The antibody Fv in this run covered a patch of helix and neighbouring loops on a bacterial carrier domain-containing protein. The surface was mixed, with an exposed phenylalanine and a valine lying among acidic and small polar side chains.

Target sequence: MAFLDQAAKEARAELPDRNSSLFLSGVLDSFTLVDFVTLLESECNIKIDDTDLRPENFDTISKVEDFIRRTRGTQ

Starting Fv: VH: QVQLVQSGGGVVQPGRSLKLSCLASGYNPDGSYLNWVKQRPGRGLEWIGRINFKSGLTHYNQDFKDRFTISRDKSKNTLYLQMNSLRPEDTAVYYCARYDGRPLPDWGQGTLVTVSS VL: DIQMTQSPSTLSASVGDRVTITCKASENIQNDLSWYQQKPGKAPKLLIYGASTLQTGVPSRFSGSGSGTDFTLTISSLQPDDFATYYCGQDYLLPLTFGQGTKVEVK

Computed backbone of the complex, before any changes:
């Protein structure tokens, strides 16, 4: 969450609601996604494959939470 | 003014190693990602990878991940590309370039690397 | 990886001509498309990002259009300084990928 709050400030945007796009709002982009995913792996103790580093998997807060839940269920 | 000044190129034999440098000035590099881009004659541009200058976190094009390493020295504001086990197809001009939310607004002057017997 | 295909590979034109270069992405990249100009012995120069936003200091005769998979760079009236090679590139996904280039040369 702190990562997304900081990214929103840098994009001069507020953190959108749970189903609003993180990429269209500028909170995330292809470069910052890698840093965000690295943080998620550490904080959630999960491993995320490079093939899953796509905007559609991480485009909303809800999608991020769903992705973490599914990834924990398979590890 | 943003400046990226490159050094470290040259002619080397296959199998050897070379380390390229890119000195950054005119902006705070901690707020940016720095990239390496390869250009072979007649082959266009290939992205090698990038580093978050503040955290040191890297991401690579898989084609280069096994032999090339990106690093930086914050005290010198300098980006590095370590190239190992060099091959003739690594002969190219290598650029450093900055990402600041815009895709590569600033480029270094390029460094020629020639790998030949 | 997202493949970027430019056409034409080479274009002969005269000063004053309207020049159009196209770029096609192998999948939807929204508006995350940039255009670069490169002259021999020089680094590429960013002209346009976000498909249509002109980089600071770039002449207004350059414009970009398109979204999704099909994009166009237009030079409304070619000037002597515009003979160069042009590349498109995408920043929707890593690795960054570029078109193969379009050389604009004197007719």
């Amino acid at each position: 969450m702190a990562f997304l709050d900081q990214a929103a400030k840098e994009a001069r945007a507020e953190l959108p609601d749970r189903n609003s796009s993180l990429f269209l709002s500028g909170v995330l982009d292809s470069f910052t996604l890698v840093d965000f995913v690295t943080l998620l792996e550490s904080e959630c103790n999960i491993k995320i494959d490079d093939t899953d580093l796509r905007p559609e998997n991480f485009d909303t807060i809800s999608k991020v939470e769903d992705f973490i839940r599914r990834t924990r269920g398979t590890q | 003014q943003v400046q990226l000044v490159q050094s470290g190129g040259g002619v080397v034999q296959p199998g050897r190693s070379l380390k390229l440098s890119c000195l950054a000035s005119g902006y705070n590099p901690d707020g940016s990602y720095l990239n390496w881009v390869k250009q072979r004659p007649g082959r266009g541009l290939e992205w090698i990878g990038r580093i978050n200058f503040k955290s040191g976190l890297t991401h690579y094009n898989q084609d280069f991940k096994d032999r090339f390493t990106i690093s930086r020295d914050k005290s010198k504001n300098t980006l590095y590309l370590q190239m190992n086990s060099l091959r003739p197809e690594d002969t190219a001009v290598y650029y450093c370039a900055r990402y600041d939310g815009r895709p590569l607004p600033d480029w270094g002057q390029g460094t020629l690397v020639t790998v030949s017997s | 990886d997202i493949q970027m295909t430019q056409s034409p590979s080479t274009l002969s034109a005269s000063v004053g001509d309207r020049v159009t270069i196209t770029c096609k992405a192998s999948e939807n990249i929204q508006n995350d498309l940039s255009w670069y100009q490169q002259k021999p012995g020089k680094a590429p120069k960013l002209l346009i990002y976000g498909a249509s936003t002109l980089q600071t200091g770039v002449p207004s005769r350059f414009s970009g259009s398109g979204s999704g998979t099909d994009f166009t760079l237009t030079i409304s009236s070619l000037q002597p300084d515009d003979f160069a090679t042009y590349y498109c590139g995408q920043d929707y996904l890593l690795p960054l990928t570029f078109g193969q280039g379009t050389k604009v040369e004197v007719k």

The structures and binding effects described here were all predicted by modelling, and none is an experimental finding. Numbering is sequential along each chain. Antibody residues are marked HC (heavy chain) or LC (light chain), and unmarked residues belong to the target.

## Mutant 1: LC 92 and 96

LC Tyr92→Arg and LC Leu96→Met altered CDR-L3, where the tyrosine lay against Pro55 and the leucine against Phe31. Predicted binding suffered badly. The mutant could not be placed reliably on the target, so neither substitution could be singled out.

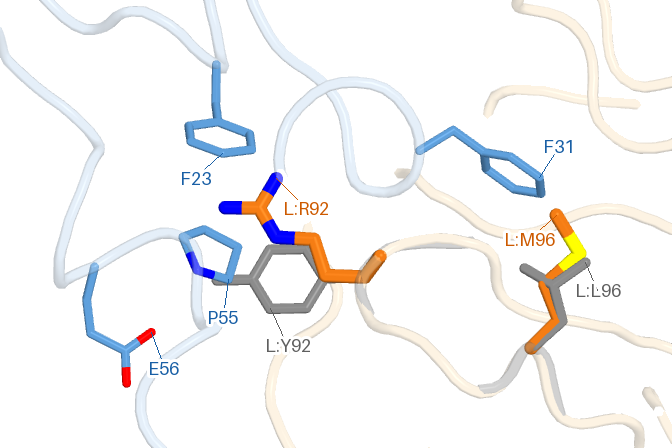
LC Tyr92→Arg and LC Leu96→Met are overlaid on the parent pose near Phe31, Pro55 and Glu56, with old side chains gray, new ones orange and target residues blue. Each close-up shows one of several predicted models, with close polar atoms joined by dashes; the description keeps to bonds found in a majority of the models.

## Mutant 2: HC 33 and 57

HC Tyr33→Arg replaced a ring that packed against Phe31, Thr32 and Asp35 and hydrogen-bonded to the aspartate, while HC Leu57→Tyr enlarged a residue touching Asp35 and Thr38. The result was a much looser predicted binder than the parent sequence. No dependable binding mode emerged, perhaps because both changes disturbed the fit around Asp35.

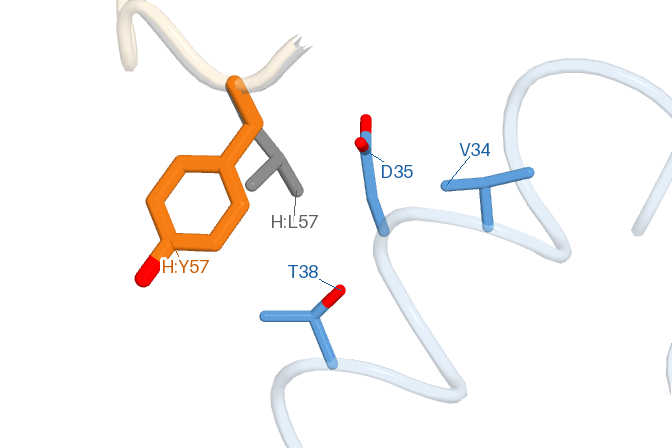
HC Leu57→Tyr is overlaid on the parent pose beside Val34, Asp35 and Thr38.

## Mutant 3: HC 54 and LC 91

HC Lys54→Gly removed a side chain with no persistent target contact, and LC Asp91→Ser changed a residue whose backbone hydrogen-bonded to Ser30. The computed outcome was positive, and this became the parent sequence. The backbone bond survived, HC Gly54 stayed clear of the target, and HC Leu57 now reached Val34. That packing may have helped, but neither substitution could be credited alone.

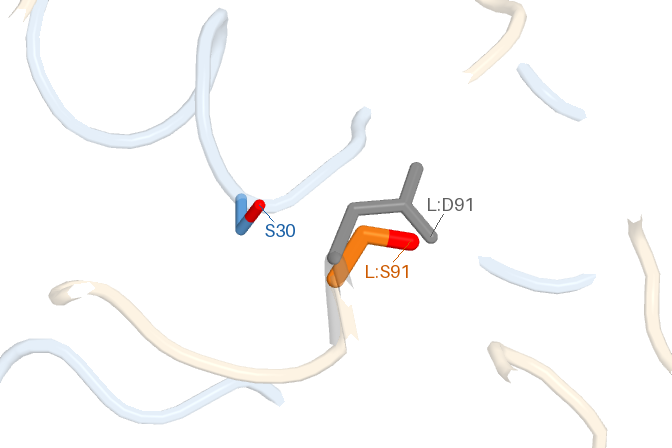
LC Asp91→Ser is shown beside Ser30.

## Mutant 4: HC 50

HC Arg50→Tyr replaced a well-connected residue, which packed against Phe31 and Val34, hydrogen-bonded to the Phe31 backbone and formed a salt bridge with Asp35. Predicted binding improved, and the tyrosine was carried forward. It retained only the packing against Phe31. An aromatic neighbour probably suited that ring better than a charge that was costly to bury.

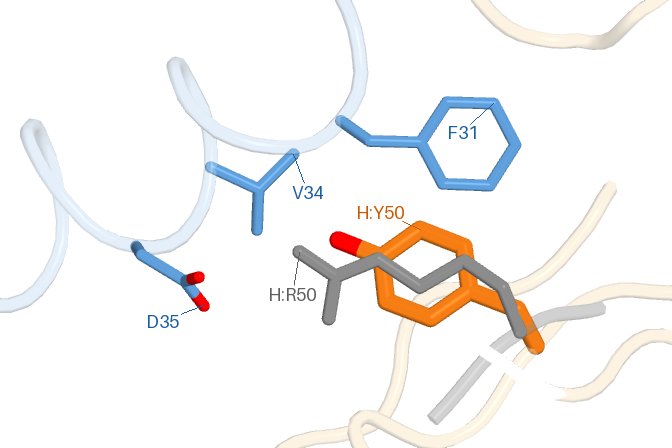
HC Arg50→Tyr is shown with Phe31, Val34 and Asp35.

## Mutant 5: HC 57 and 99

HC Leu57→Arg changed the leucine spanning Val34, Asp35 and Thr38. HC Tyr99→Leu removed a CDR-H3 ring that lay against Asp29 and Phe31 and hydrogen-bonded to Asp29. The mutant was predicted to bind far more loosely than the parent sequence. The arginine paired with Asp35 but left Val34, and the leucine kept Phe31 but lost Asp29. The salt bridge and a new contact from HC Trp47 to Phe31 apparently could not compensate.

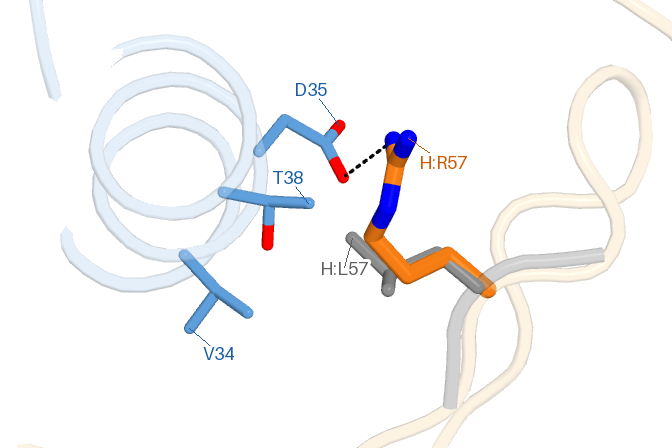
HC Leu57→Arg is shown with Val34, Asp35 and Thr38.

## Mutant 6: HC 52 and LC 92

HC Asn52→Lys replaced a hydrogen-bond partner of Asp35, and LC Tyr92→Leu replaced the ring on Pro55. The computed outcome was strongly negative. The model found no trustworthy arrangement for the complex, leaving the cause unresolved.

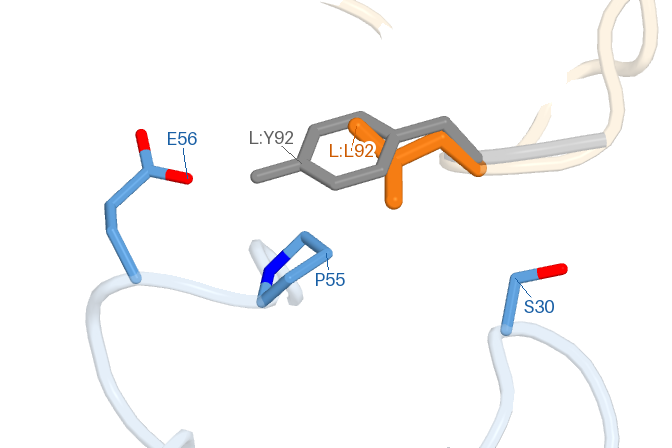
LC Tyr92→Leu is overlaid on the parent pose near Ser30, Pro55 and Glu56.

## Mutant 7: LC 91 and 93

LC Ser91→Asp restored the original residue at the backbone bond to Ser30, and LC Leu93→Ile reshaped a side chain resting on Arg54. Predicted binding improved, and both entered the parent sequence. The contacts were unchanged and did not explain the gain, although a β-branched isoleucine may have steadied the loop.

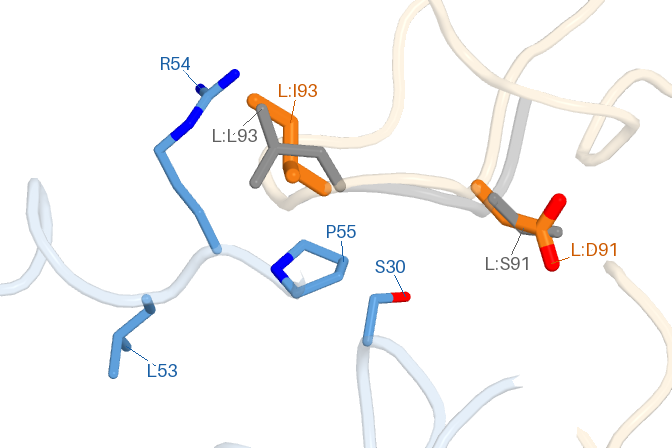
LC Leu93→Ile and LC Ser91→Asp are shown with Ser30, Leu53, Arg54 and Pro55.

## Mutant 8: HC 99

HC Tyr99→Lys put a positive charge in place of the ring that covered Asp29 and Phe31 and hydrogen-bonded to Asp29. This gave a looser predicted binder than the parent sequence. The lysine formed a salt bridge with Asp29 and still touched Phe31, but a flexible chain probably filled the site less well than tyrosine.

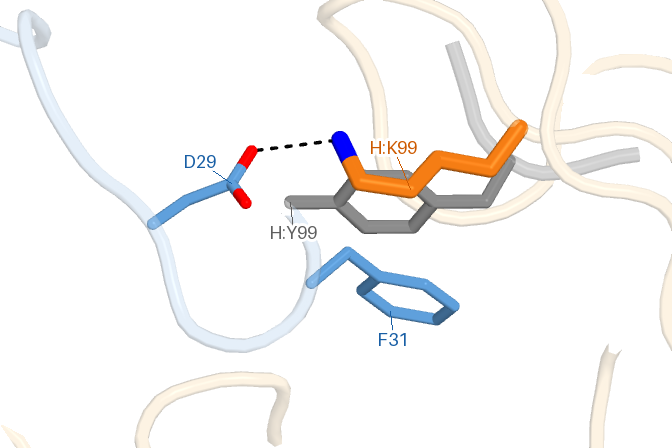
HC Tyr99→Lys is shown with Asp29 and Phe31.

## Mutant 9: HC 99 and LC 91

HC Tyr99→Trp enlarged the same ring, while LC Asp91→Ala trimmed the residue whose backbone bonded to Ser30. The computed outcome was negative. Tryptophan reproduced the tyrosine's hydrogen bond and packing, and alanine kept the backbone bond, so the contacts offered no explanation.

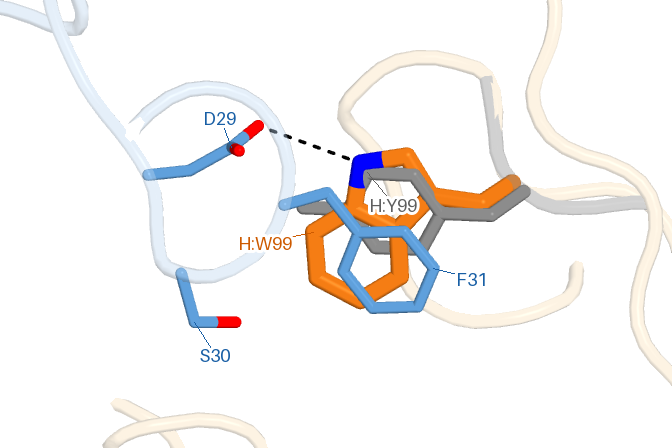
HC Tyr99→Trp is shown with Asp29, Ser30 and Phe31.

## Mutant 10: HC 33 and 52

HC Tyr33→Glu and HC Asn52→Lys exchanged hydrogen-bond partners of Asp35 for charged residues, the tyrosine having also covered Phe31 and Thr32. Predicted binding fell sharply. The lysine made a salt bridge with Asp35, but the glutamate brought a like charge close to it and lost Thr32, while HC Leu57 came off Thr38. Repulsion and poorer packing probably outweighed the ion pair.

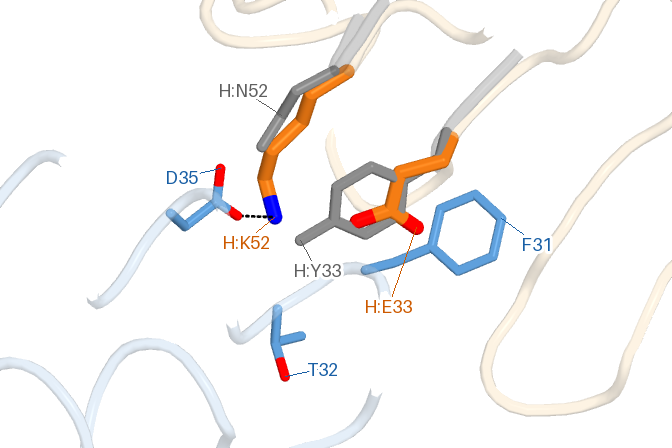
HC Tyr33→Glu and HC Asn52→Lys are shown with Phe31, Thr32 and Asp35.

## Mutant 11: HC 33 and 35

HC Tyr33→Ala and HC Asn35→Ala shortened CDR-H1 residues that both touched Phe31, with the tyrosine also engaging Thr32 and Asp35. The mutant was a far looser binder in the model. Its position on the target was uncertain, plausibly because one wall of the Phe31 pocket had gone.

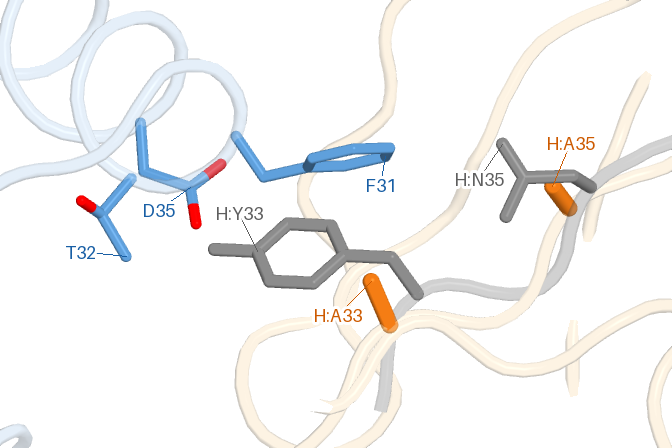
HC Tyr33→Ala and HC Asn35→Ala are shown with Phe31, Thr32 and Asp35.

## Mutant 12: HC 33 and 50

HC Tyr33→Arg again replaced the ring over Phe31, Thr32 and Asp35, now alongside HC Tyr50→Phe, which took the hydroxyl from another neighbour of Phe31. The computed outcome was negative. Arginine kept Phe31 and Thr32 and formed a salt bridge with Asp35, while phenylalanine touched Phe31 and Val34. Losing the HC Tyr33 ring seemed the likelier cost, though it was not isolated.

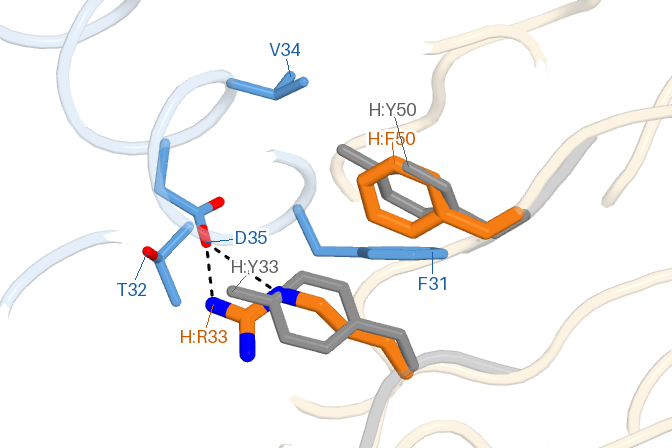
HC Tyr33→Arg and HC Tyr50→Phe are shown with Phe31, Thr32, Val34 and Asp35.

## Mutant 13: HC 50

HC Tyr50→Arg returned the starting residue in place of the ring against Phe31. Predicted binding suffered heavily. Arginine recovered all its former contacts, including the salt bridge to Asp35. Together with mutant 4, this suggested that an uncharged ring here was worth more than those polar interactions.

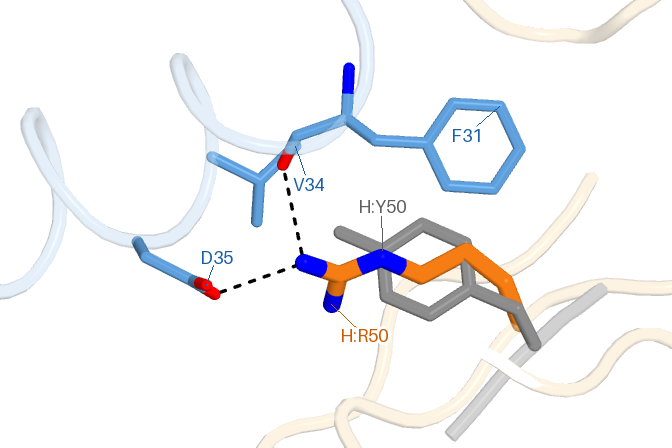
HC Tyr50→Arg is shown with Phe31, Val34 and Asp35.

## Mutant 14: LC 94

LC Leu94→Phe enlarged a residue packed against Ser30 and Phe31. The mutant was predicted to bind about as tightly as the parent sequence, which was retained. The ring kept those contacts and reached Val34, and the LC Tyr92 backbone gained a hydrogen bond to Ser30. There appeared to be room for the bulk, but no net reward.

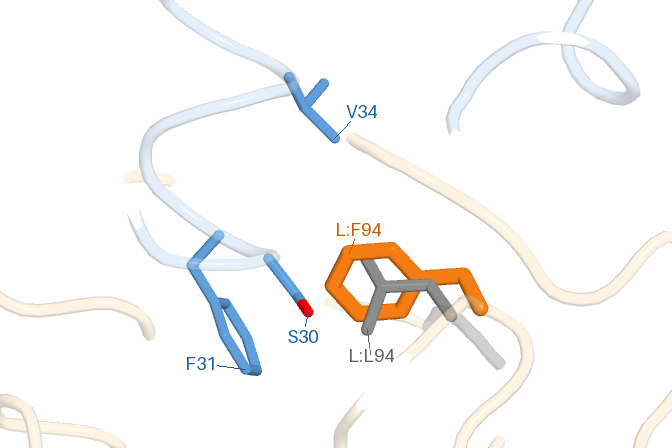
LC Leu94→Phe is shown with Ser30, Phe31 and Val34.

## Mutant 15: LC 92

LC Tyr92→Asp replaced the ring that lay on Pro55 and, in this parent sequence, also hydrogen-bonded to Glu56. The computed outcome was negative. The aspartate only grazed Ser30 and Pro55. It was probably too short to cover the proline, and its charge was a poor match for Glu56.

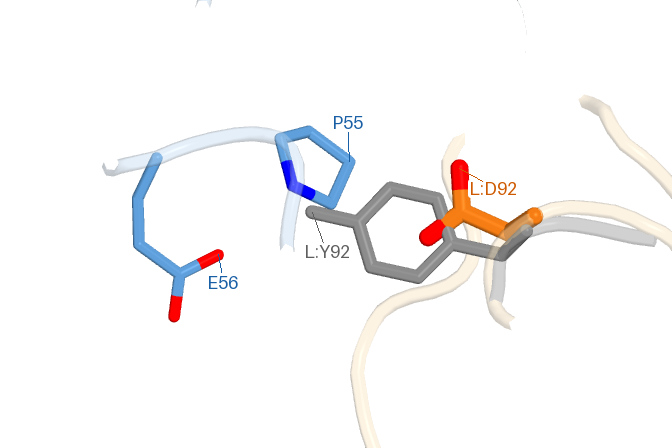
LC Tyr92→Asp is shown with Pro55 and Glu56.

## Mutant 16: LC 91 and 94

LC Asp91→Thr changed the residue bonded through its backbone to Ser30, and LC Leu94→Val shortened the leucine against Ser30 and Phe31. Predicted binding dropped steeply. The backbone bond persisted, but the valine touched only Val34, which HC Leu57 no longer reached. Lost packing on Phe31 was a plausible cause, though the threonine may have contributed.

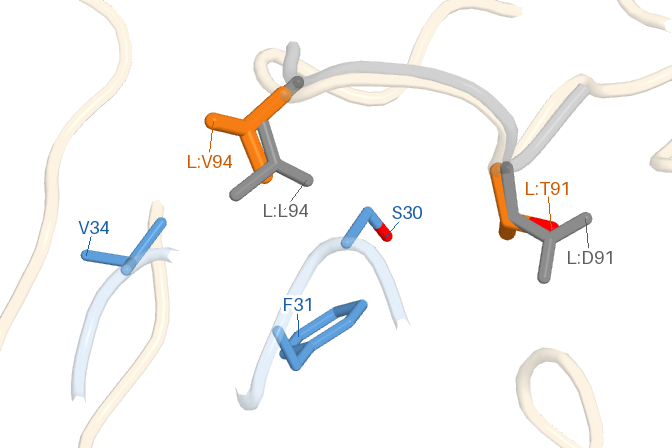
LC Leu94→Val and LC Asp91→Thr are shown with Ser30, Phe31 and Val34.

## Mutant 17: LC 92 and 94

LC Tyr92→Ser removed the ring engaging Pro55 and Glu56, while LC Leu94→Ile altered the branching beside Ser30 and Phe31. This produced a much looser predicted binder than the parent sequence. The serine made only glancing contact with Ser30 and Pro55, whereas isoleucine kept the leucine's partners and added Val34. HC Tyr50 gained a hydrogen bond to Asp35, and HC Leu57 lost Val34. The missing ring probably contributed, as in mutant 15.

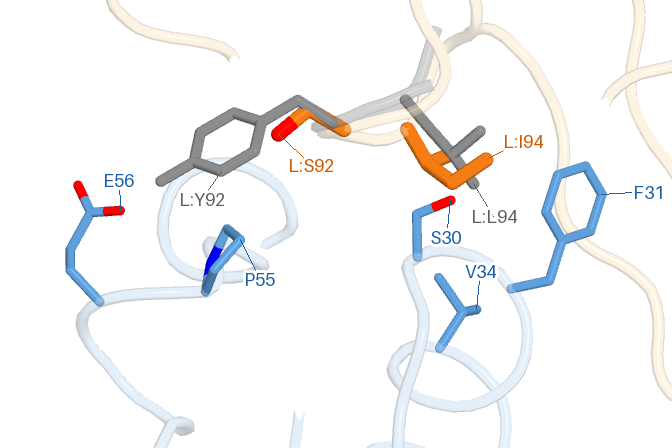
LC Leu94→Ile and LC Tyr92→Ser are shown with Ser30, Phe31, Val34, Pro55 and Glu56.

## The resulting Fv

The best design was mutant 7, which differed from the start by HC Lys54→Gly, HC Arg50→Tyr and LC Leu93→Ile. It was predicted to bind far better than the starting Fv, with a confidently modelled interface.

Final sequence: VH: QVQLVQSGGGVVQPGRSLKLSCLASGYNPDGSYLNWVKQRPGRGLEWIGYINFGSGLTHYNQDFKDRFTISRDKSKNTLYLQMNSLRPEDTAVYYCARYDGRPLPDWGQGTLVTVSS VL: DIQMTQSPSTLSASVGDRVTITCKASENIQNDLSWYQQKPGKAPKLLIYGASTLQTGVPSRFSGSGSGTDFTLTISSLQPDDFATYYCGQDYILPLTFGQGTKVEVK

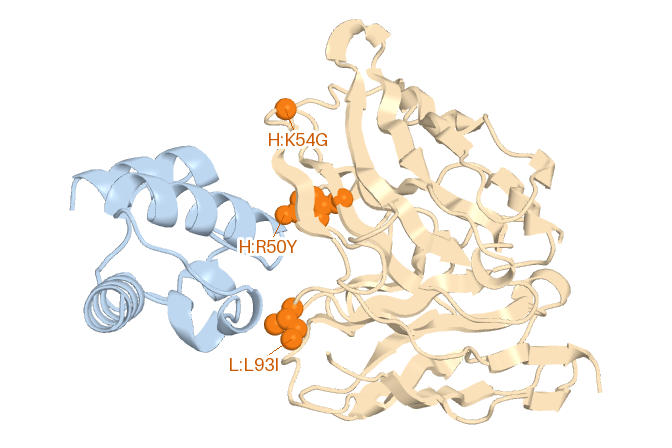
The final complex is shown with the target pale blue, the Fv pale orange and side chains that differ from the start as orange spheres.

## What the target favored

The predictions favored enclosing Phe31 with uncharged, largely aromatic or aliphatic side chains: HC Tyr33, Asn35, Tyr50 and Tyr99, and LC Leu94 and Leu96. The clearest preference was for tyrosine over arginine at HC 50. LC 94 tolerated phenylalanine, while its β-branched replacements appeared only in poor double mutants.

The target's acids were best served by neutral hydrogen-bond donors, with HC Tyr33 and Asn52 at Asp35, HC Tyr99 at Asp29, and LC Tyr92 at Glu56, where the ring also covered Pro55. Around the edge, the best model had HC Leu57 across Val34 and Thr38, LC Ile93 and Glu27 at Arg54, and the LC 91 backbone bonded to Ser30.

The predictions argued against shrinking the interface tyrosines, placing acids near Asp35 or Glu56, and trading packing for charge. Every substitution that introduced a salt bridge to Asp29 or Asp35 came in a mutant with weaker predicted binding.